A nanobody against an actinomycete reductase-domain protein

The starting design was a 113-residue nanobody that sat across two loops of its target and the helices beside them. The target was an Actinomycetes protein containing a pyrroline-5-carboxylate reductase catalytic N-terminal domain. All structures and binding effects here were computed, not measured, and may be mistaken.

Target sequence: MTTISIIGSGKMGAAIAEVAVRAGAEVQIVKRSAASASAARPGFTYGALGDRLTGDLVVLAVPYSAYPGILERYRDQLGEKVVIDISNPIDFSTYDELLSPADSSTAAELAQQLPEGAAVVKAFNVNLGDTLVSGTNGTTPTTVLVAGDYADAKQQVAALVEAAGMRAIDVGPLTRARELEAMGFLQIIMAALGKTRYETGFALLP

Starting nanobody: EVQLVESGGGVVQPGGSLRLSCVASRITYKLYIVAWYRQTPGNQRDWLATILHDGDTDYADSVKGRFTVSRDNAKNTVYLQMNSLRPEDTALYYCRDLANNYWGQGTLVTVSS

Backbone model:
Amino acid sequence: MTTISIIGSGKMGAAIAEVAVRAGAEVQIVKRSAASASAARPGFTYGALGDRLTGDLVVLAVPYSAYPGILERYRDQLGEKVVIDISNPIDFSTYDELLSPADSSTAAELAQQLPEGAAVVKAFNVNLGDTLVSGTNGTTPTTVLVAGDYADAKQQVAALVEAAGMRAIDVGPLTRARELEAMGFLQIIMAALGKTRYETGFALLP
Amino acid sequence: EVQLVESGGGVVQPGGSLRLSCVASRITYKLYIVAWYRQTPGNQRDWLATILHDGDTDYADSVKGRFTVSRDNAKNTVYLQMNSLRPEDTALYYCRDLANNYWGQGTLVTVSS
């Protein structure tokens, strides 16, 4: 039984929660406040920041600027977890740059801050939320690109994705997160400029 | 040449509200990504909020919960609703088109008792 904790409840957090339910996982949703716990769904539990993380997989579905606060609260629980970084660290004041240095990534910086035994996986950042919810991008299954330094951690994320009816591709070590963050940024800016719709994105064709 | 035009500035008491508007000088220029900034004398412009074509928004911490950016795509207009105004919100307010880096001339907001 796959167990997953999703920290955050914005558009991407909700989309990944739907993916996880489709995959048959037990899902913990961790919100900043506990006010919405009354709307329980089968397979979901709801909690607030500070509650014990119950998932073996932990998704950071918050803006990257919130990572320091999340780590301060949860670092001691993450040592045996697969930590999934979904961020695109976009400068919201310009929509013209990523905030991470060009030779690094948010995923790489996160990995340096986690306790020994934690495994960072970069995933979902190049997928628009609607394609995760539907499981299709145009007429093809949605493809989730997965990067990380630990094969078992990437396999757990890939298994979740495939159980949800989508494709997963291991694109290599965590250093590929730099390319994934650039790819996610480019896809987002094209949609924001009206060049593409938010229901579409990059697809891998057979 | 396109310029942005802000309107809706004025004088308001603390705790009051104002709604600013942002339009393009040419009716054929479609606004896609628009951001609001403010500037006090002697300081850099501070970013306040950004709105995307689909209505998604991002806010600076200093105004989150008090300011709301919105858009009416049929009118090609972006708004900044400012509530619970404080004297510290007194500034020249600008909108900026992030797609092509066009600015407005600014509209003055004064919050005073």
């Amino acid at each position: 039984m796959t167990t997953i904790s999703i920290i955050g409840s914005g558009k991407m957090g909700a989309a990944i929660a739907e993916v996880a339910v489709r995959a048959g996982a037990e899902v913990q949703i961790v919100k900043r406040s506990a006010a919405s716990a009354s709307a329980a769904r089968p397979g979901f539990t709801y909690g607030a920041l500070g509650d014990r993380l119950t998932g073996d997989l932990v998704v950071l579905a918050v803006p990257y600027s919130a990572y320091p606060g999340i780590l301060e609260r949860y670092r001691d629980q993450l040592g045996e977890k697969v930590v999934i970084d979904i961020s695109n660290p976009i400068d919201f004041s310009t929509y013209d740059e990523l905030l991470s240095p060009a030779d690094s990534s948010t995923a790489a910086e996160l990995a340096q801050q986690l306790p020994e035994g934690a495994a960072v996986v970069k995933a979902f950042n190049v997928n628009l939320g609607d394609t995760l919810v539907s499981g299709t991008n145009g007429t093809t299954p949605t493809t989730v690109l997965v990067a990380g330094d630990y094969a078992d951690a990437k396999q757990q994320v890939a298994a979740l994705v495939e159980a949800a009816g989508m494709r997963a591709i291991d694109v290599g070590p965590l250093t590929r997160a730099r390319e994934l963050e650039a790819m996610g940024f480019l896809q987002i800016i094209m949609a924001a400029l009206g060049k593409t719709r938010y229901e579409t994105g990059f697809a891998l064709l057979p | 040449e396109v310029q942005l035009v802000e309107s809706g500035g004025g004088v308001v008491q603390p705790g009051g509200s104002l709604r600013l508007s942002c339009v393009a000088s040419r009716i054929t220029y479609k606004l896609y990504i628009v951001a609001w900034y403010r500037q006090t004398p002697g300081n850099q412009r501070d970013w306040l909020a950004t709105i995307l074509h689909d209505g998604d928004t991002d806010y600076a911490d200093s105004v989150k919960g008090r300011f709301t950016v919105s858009r009416d795509n049929a009118k090609n207009t972006v708004y900044l609703q400012m509530n619970s105004l404080r004297p510290e919100d007194t500034a020249l307010y600008y909108c900026r088109d992030l797609a092509n880096n066009y600015w407005g001339q600014g509209t003055l907001v004064t919050v005073s008792s």

Residues are numbered sequentially along each chain, not by an antibody scheme. The nanobody's Y37, W47, T50, D58 and L98 met the target loop from F92 to Y95, with Y37 and T50 hydrogen-bonding to its backbone and D58 to Y95. Its Y32, I33 and L52 covered the target's A192 to G194, while D54 lay against target Y198 and D56 paired with target K11. Each mutant carried one edit and was compared with the parent, the best design up to that point.

The first edit was L98->F in CDR3, where the leucine rested on the target's T94 and Y95. Predicted affinity was far lower, and the mutant had no reliable placement on the target. The rigid ring probably fitted poorly in a space suited to leucine.

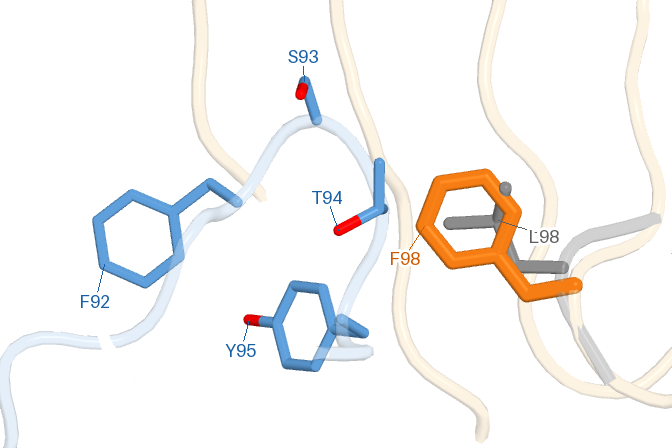
L98->F, laid onto the parent's pose near target F92 to Y95, with the old side chain gray, the new one orange and target residues blue. Only one of the repeated predictions is pictured each time, with dashes for its possible hydrogen bonds; the text follows the consensus of the predictions, so the two can differ.

In CDR1, I33->F replaced a side chain lying against the target's Y95, A192 and L193. This mutant was predicted to bind much more weakly, with no clear pose. Position 33 spanned the loop and the helix, and extra bulk there may have held the nanobody away from both.

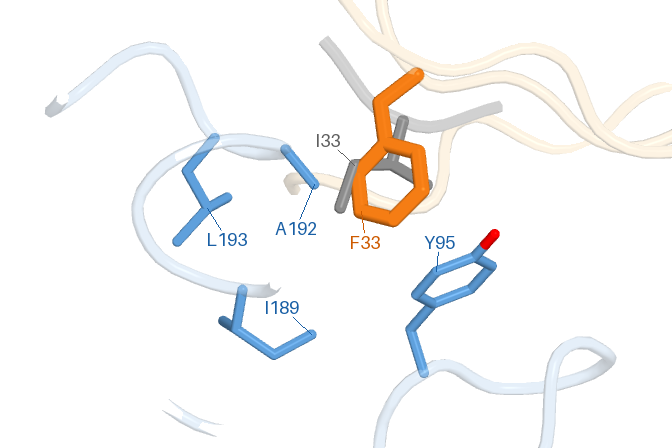
I33->F with target Y95, I189, A192 and L193.

L52->W changed a CDR2 leucine that touched the target's Y95 and A192. It came out far behind in the prediction, and its position on the target was uncertain. Tryptophan is also hydrophobic, but was likely too large for this spot.

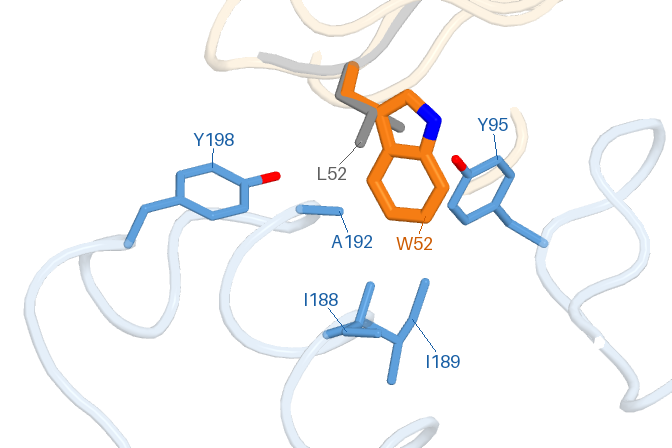
L52->W, laid onto the parent's pose, with target Y95, I188, I189, A192 and Y198.

D54->K reversed the charge of a CDR2 residue resting on target Y198. Predicted affinity was much lower, and no dependable pose emerged. A long, positive side chain might have been repelled by the target's nearby K11 or R197.

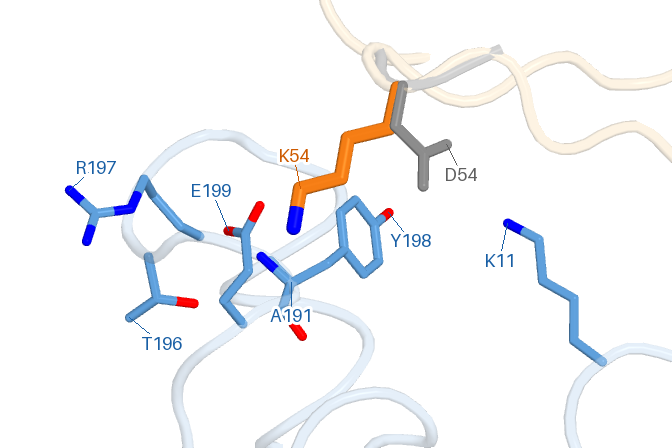
D54->K, laid onto the parent's pose, with target K11, A191 and T196 to E199.

T50->G removed a CDR2 side chain that hydrogen-bonded to the backbone of target F92 and leaned on Y95. The mutant fell far behind in the prediction and could not be placed with confidence. Glycine has neither a hydroxyl nor a methyl, so it presumably gave up both interactions.

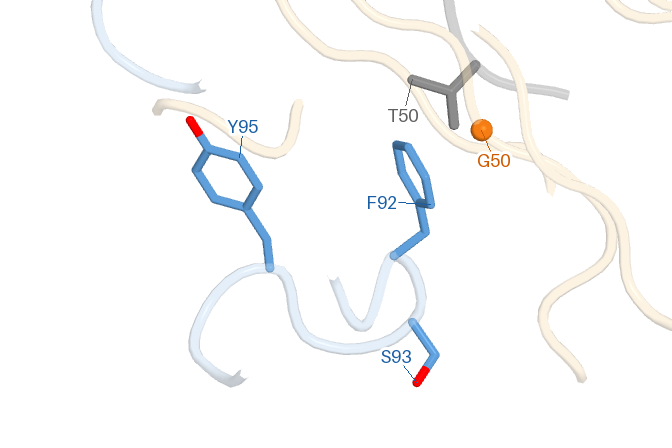
T50->G with target F92, S93 and Y95.

Also in CDR2, H53->N replaced a histidine that only grazed target A192. This mutant was predicted to bind more tightly. The asparagine sat against A192 and hydrogen-bonded to Y198 and to the backbone of A191 and A192. Backbone groups at the end of a helix often have spare bonding capacity, and the small amide seemed to reach them where the ring had not. The mutant became the parent.

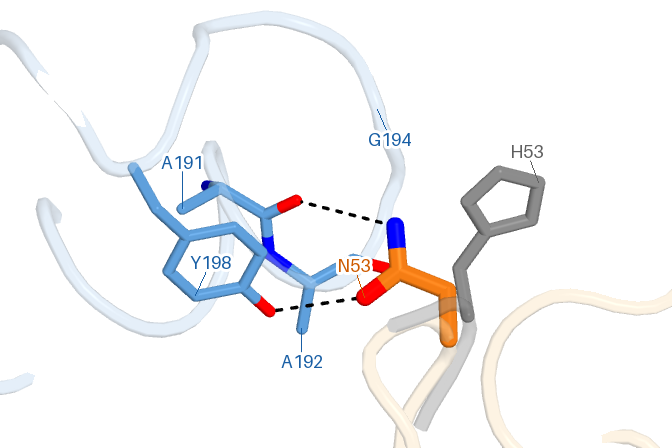
H53->N with target A191, A192, G194 and Y198.

A99->R lengthened a CDR3 residue that had only brushed target L193. Predicted affinity was far lower, with no trustworthy pose. A large, charged group may have been hard to accommodate beside that hydrophobic leucine.

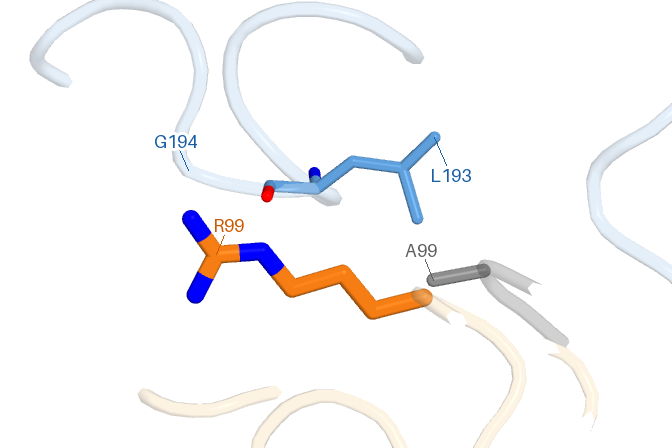
A99->R with target L193 and G194.

The CDR1 tyrosine changed by Y32->Q lay over the target's L193 and G194. The mutant was predicted to bind much more weakly and found no convincing placement. Glycine leaves backbone exposed for a flat ring to cover, which a flexible, polar glutamine probably did poorly.

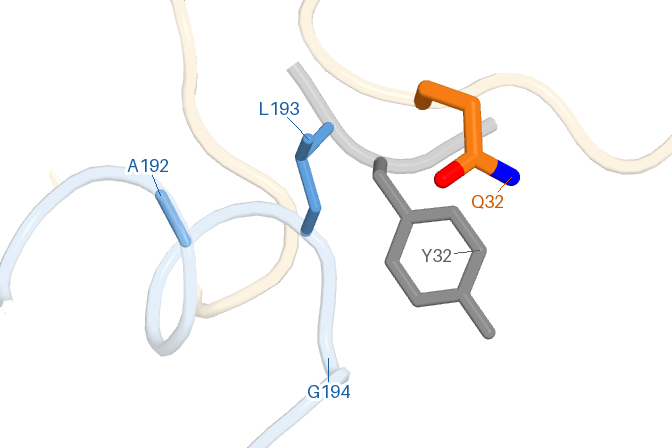
Y32->Q with target A192, L193 and G194.

R96->Q, at the base of CDR3, altered an arginine in only faint contact with the target's S93 and T94. It came out far behind in the prediction, again without a clear pose. Such light contacts did not explain the loss, though the arginine may have supported the nanobody's own structure.

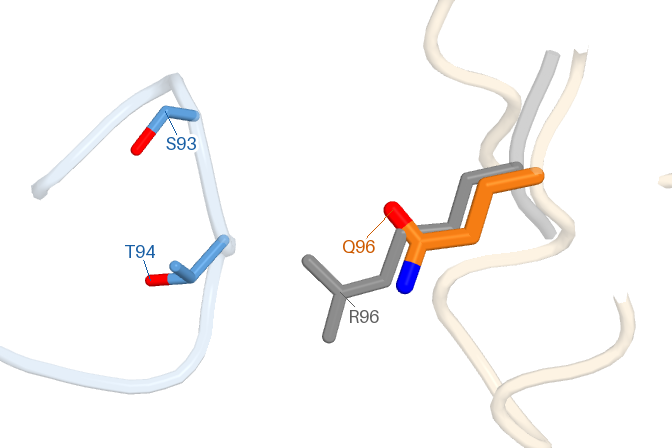
R96->Q with target S93 and T94.

T50->I returned to the threonine that bonded to the target's F92 backbone and touched Y95. Predicted affinity was much lower, and the pose was unresolved. Isoleucine keeps threonine's branching but, like glycine, lacks its hydroxyl, which suggested that the hydrogen bond mattered.

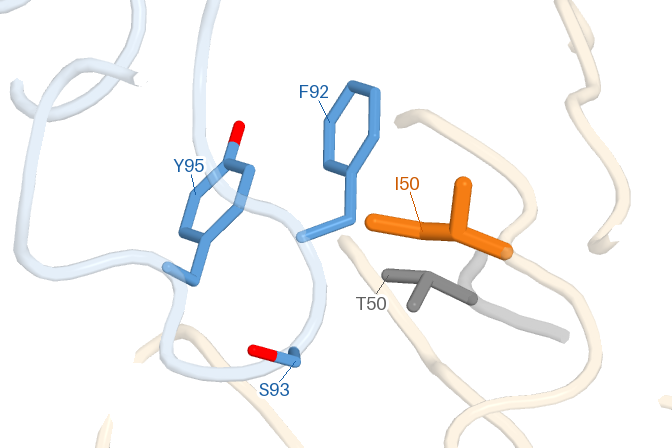
T50->I with target F92, S93 and Y95.

D54->N swapped the aspartate against target Y198 for its neutral counterpart. Predicted affinity was higher. The asparagine still rested on Y198, so no new contact accounted for the gain. Given the lysine result, this site perhaps preferred a short, uncharged group, which costs less to shield from water. The edit was carried forward alongside N53.

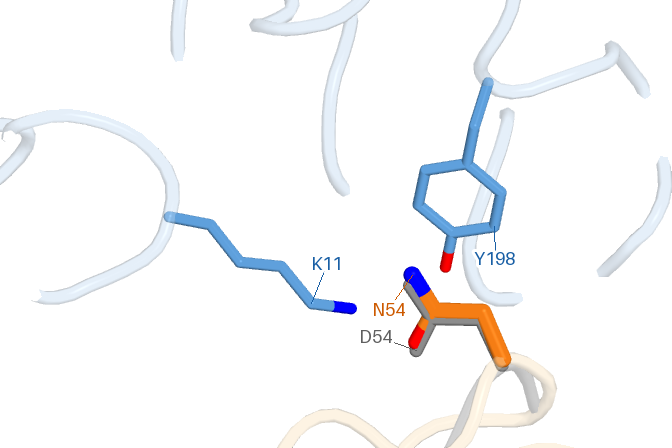
D54->N with target K11 and Y198.

I33->V trimmed one carbon from the isoleucine, which in this parent touched the target's A192 and L193. The mutant was predicted to bind far more weakly. Valine contacted Y95 and A192 but not L193, and the nanobody's N53 lost both its bond to the A191 backbone and its packing on Y198. The smaller side chain may have let the interface shift. With phenylalanine also disfavored, the size requirement looked narrow.

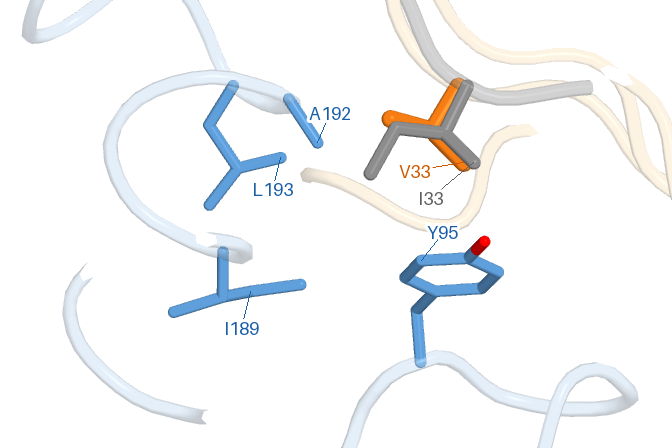
I33->V with target Y95, I189, A192 and L193.

D56->N neutralized the CDR2 aspartate that lay against target K11 and formed a salt bridge with it. This mutant came out far behind in the prediction. The asparagine kept no lasting contact with the target, probably because the charge had held the pair together. The same substitution thus had opposite predicted effects two residues apart.

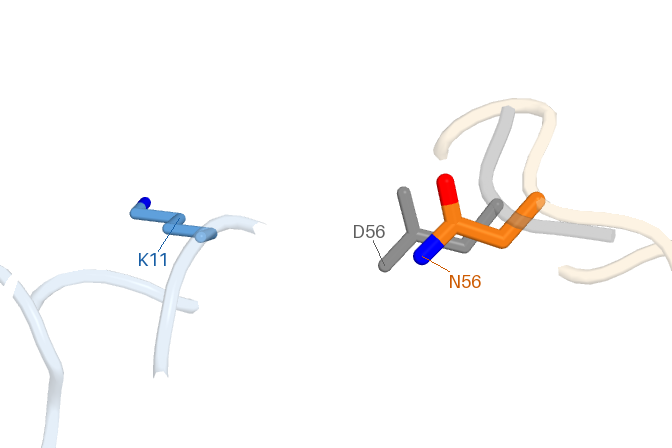
D56->N with target K11.

Y32->W enlarged the ring covering the target's L193 and G194. Predicted affinity was essentially unchanged. Tryptophan covered the same two residues, so, considering the glutamine result, an aromatic face seemed more important than the particular ring. The parent kept its tyrosine.

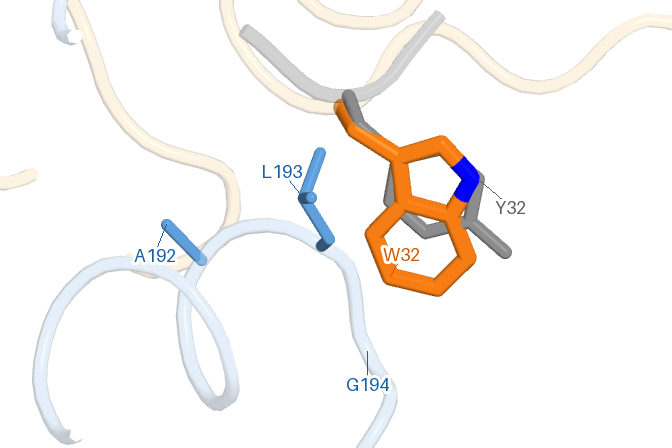
Y32->W with target A192, L193 and G194.

D56->P put proline in place of the aspartate paired with target K11. The mutant was predicted to bind much more weakly and lacked a reliable pose. Like asparagine, proline could not form the salt bridge, and it may also have strained the CDR2 backbone.

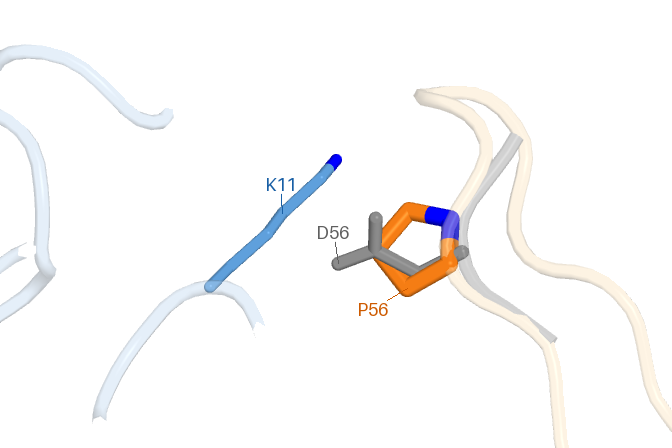
D56->P, laid onto the parent's pose, with target K11.

N101->K changed a CDR3 residue with no persistent target contact. It came out ahead in the prediction. The lysine formed a salt bridge with target D96, its length and charge apparently reaching a partner that asparagine had left unused. This mutant became the parent.

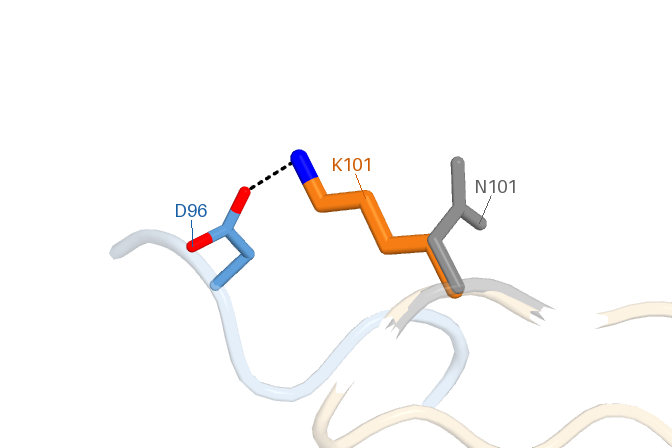
N101->K with target D96.

L98->T put a smaller, polar residue where leucine lay on the target's T94 and Y95. Predicted affinity was far lower. Threonine touched T94 and hydrogen-bonded to its backbone, but lost Y95. The new bond seemingly did not make up for that packing, and both edits here pointed to a need for leucine's shape.

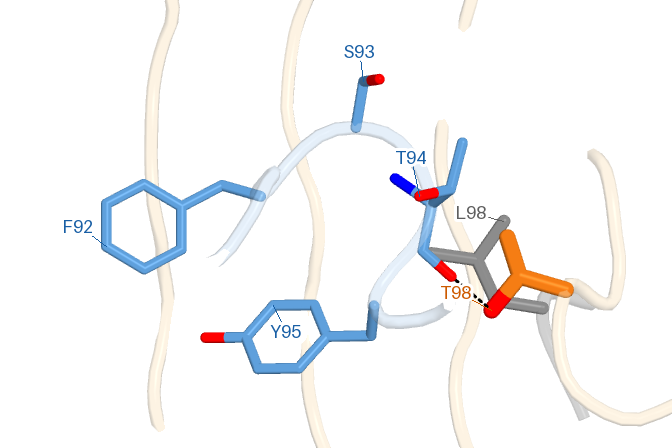
L98->T with target F92 to Y95.

The best design overall combined H53->N, D54->N and N101->K. It was predicted to bind far more tightly than the starting nanobody, with a confidently modelled interface.

Final nanobody: EVQLVESGGGVVQPGGSLRLSCVASRITYKLYIVAWYRQTPGNQRDWLATILNNGDTDYADSVKGRFTVSRDNAKNTVYLQMNSLRPEDTALYYCRDLANKYWGQGTLVTVSS

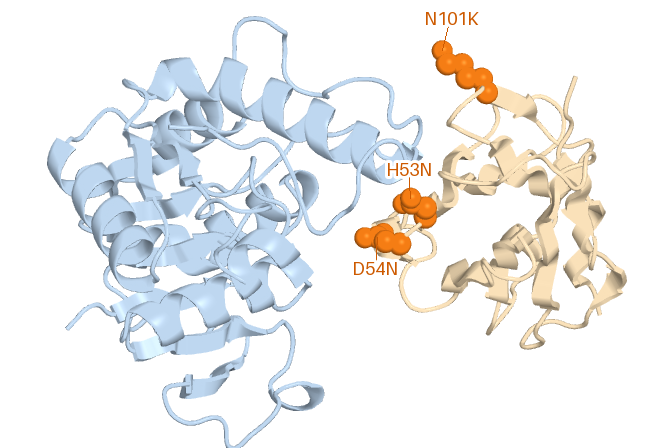
The final complex, with the target pale blue, the nanobody pale orange and the changed side chains as orange spheres.

Taken together, the predictions favored closely fitted aliphatic side chains on the target's Y95 and its A192 and L193 patch, supplied by the nanobody's I33, L52 and L98. They favored an aromatic ring at 32 over target L193 and G194, and threonine at 50 for the F92 backbone. The nanobody's Y37, W47 and D58 also held the target loop, but were never varied. Around that core, the preferred residues were small neutral amides at 53 and 54 near target Y198, an acid at 56 for K11, and lysine at 101 for D96. The changes to avoid were large rings at 33, 52 or 98, smaller residues at 33 or 98, glutamine at 32 or 96, long positive side chains at 54 or 99, and loss of the hydroxyl at 50 or the charge at 56.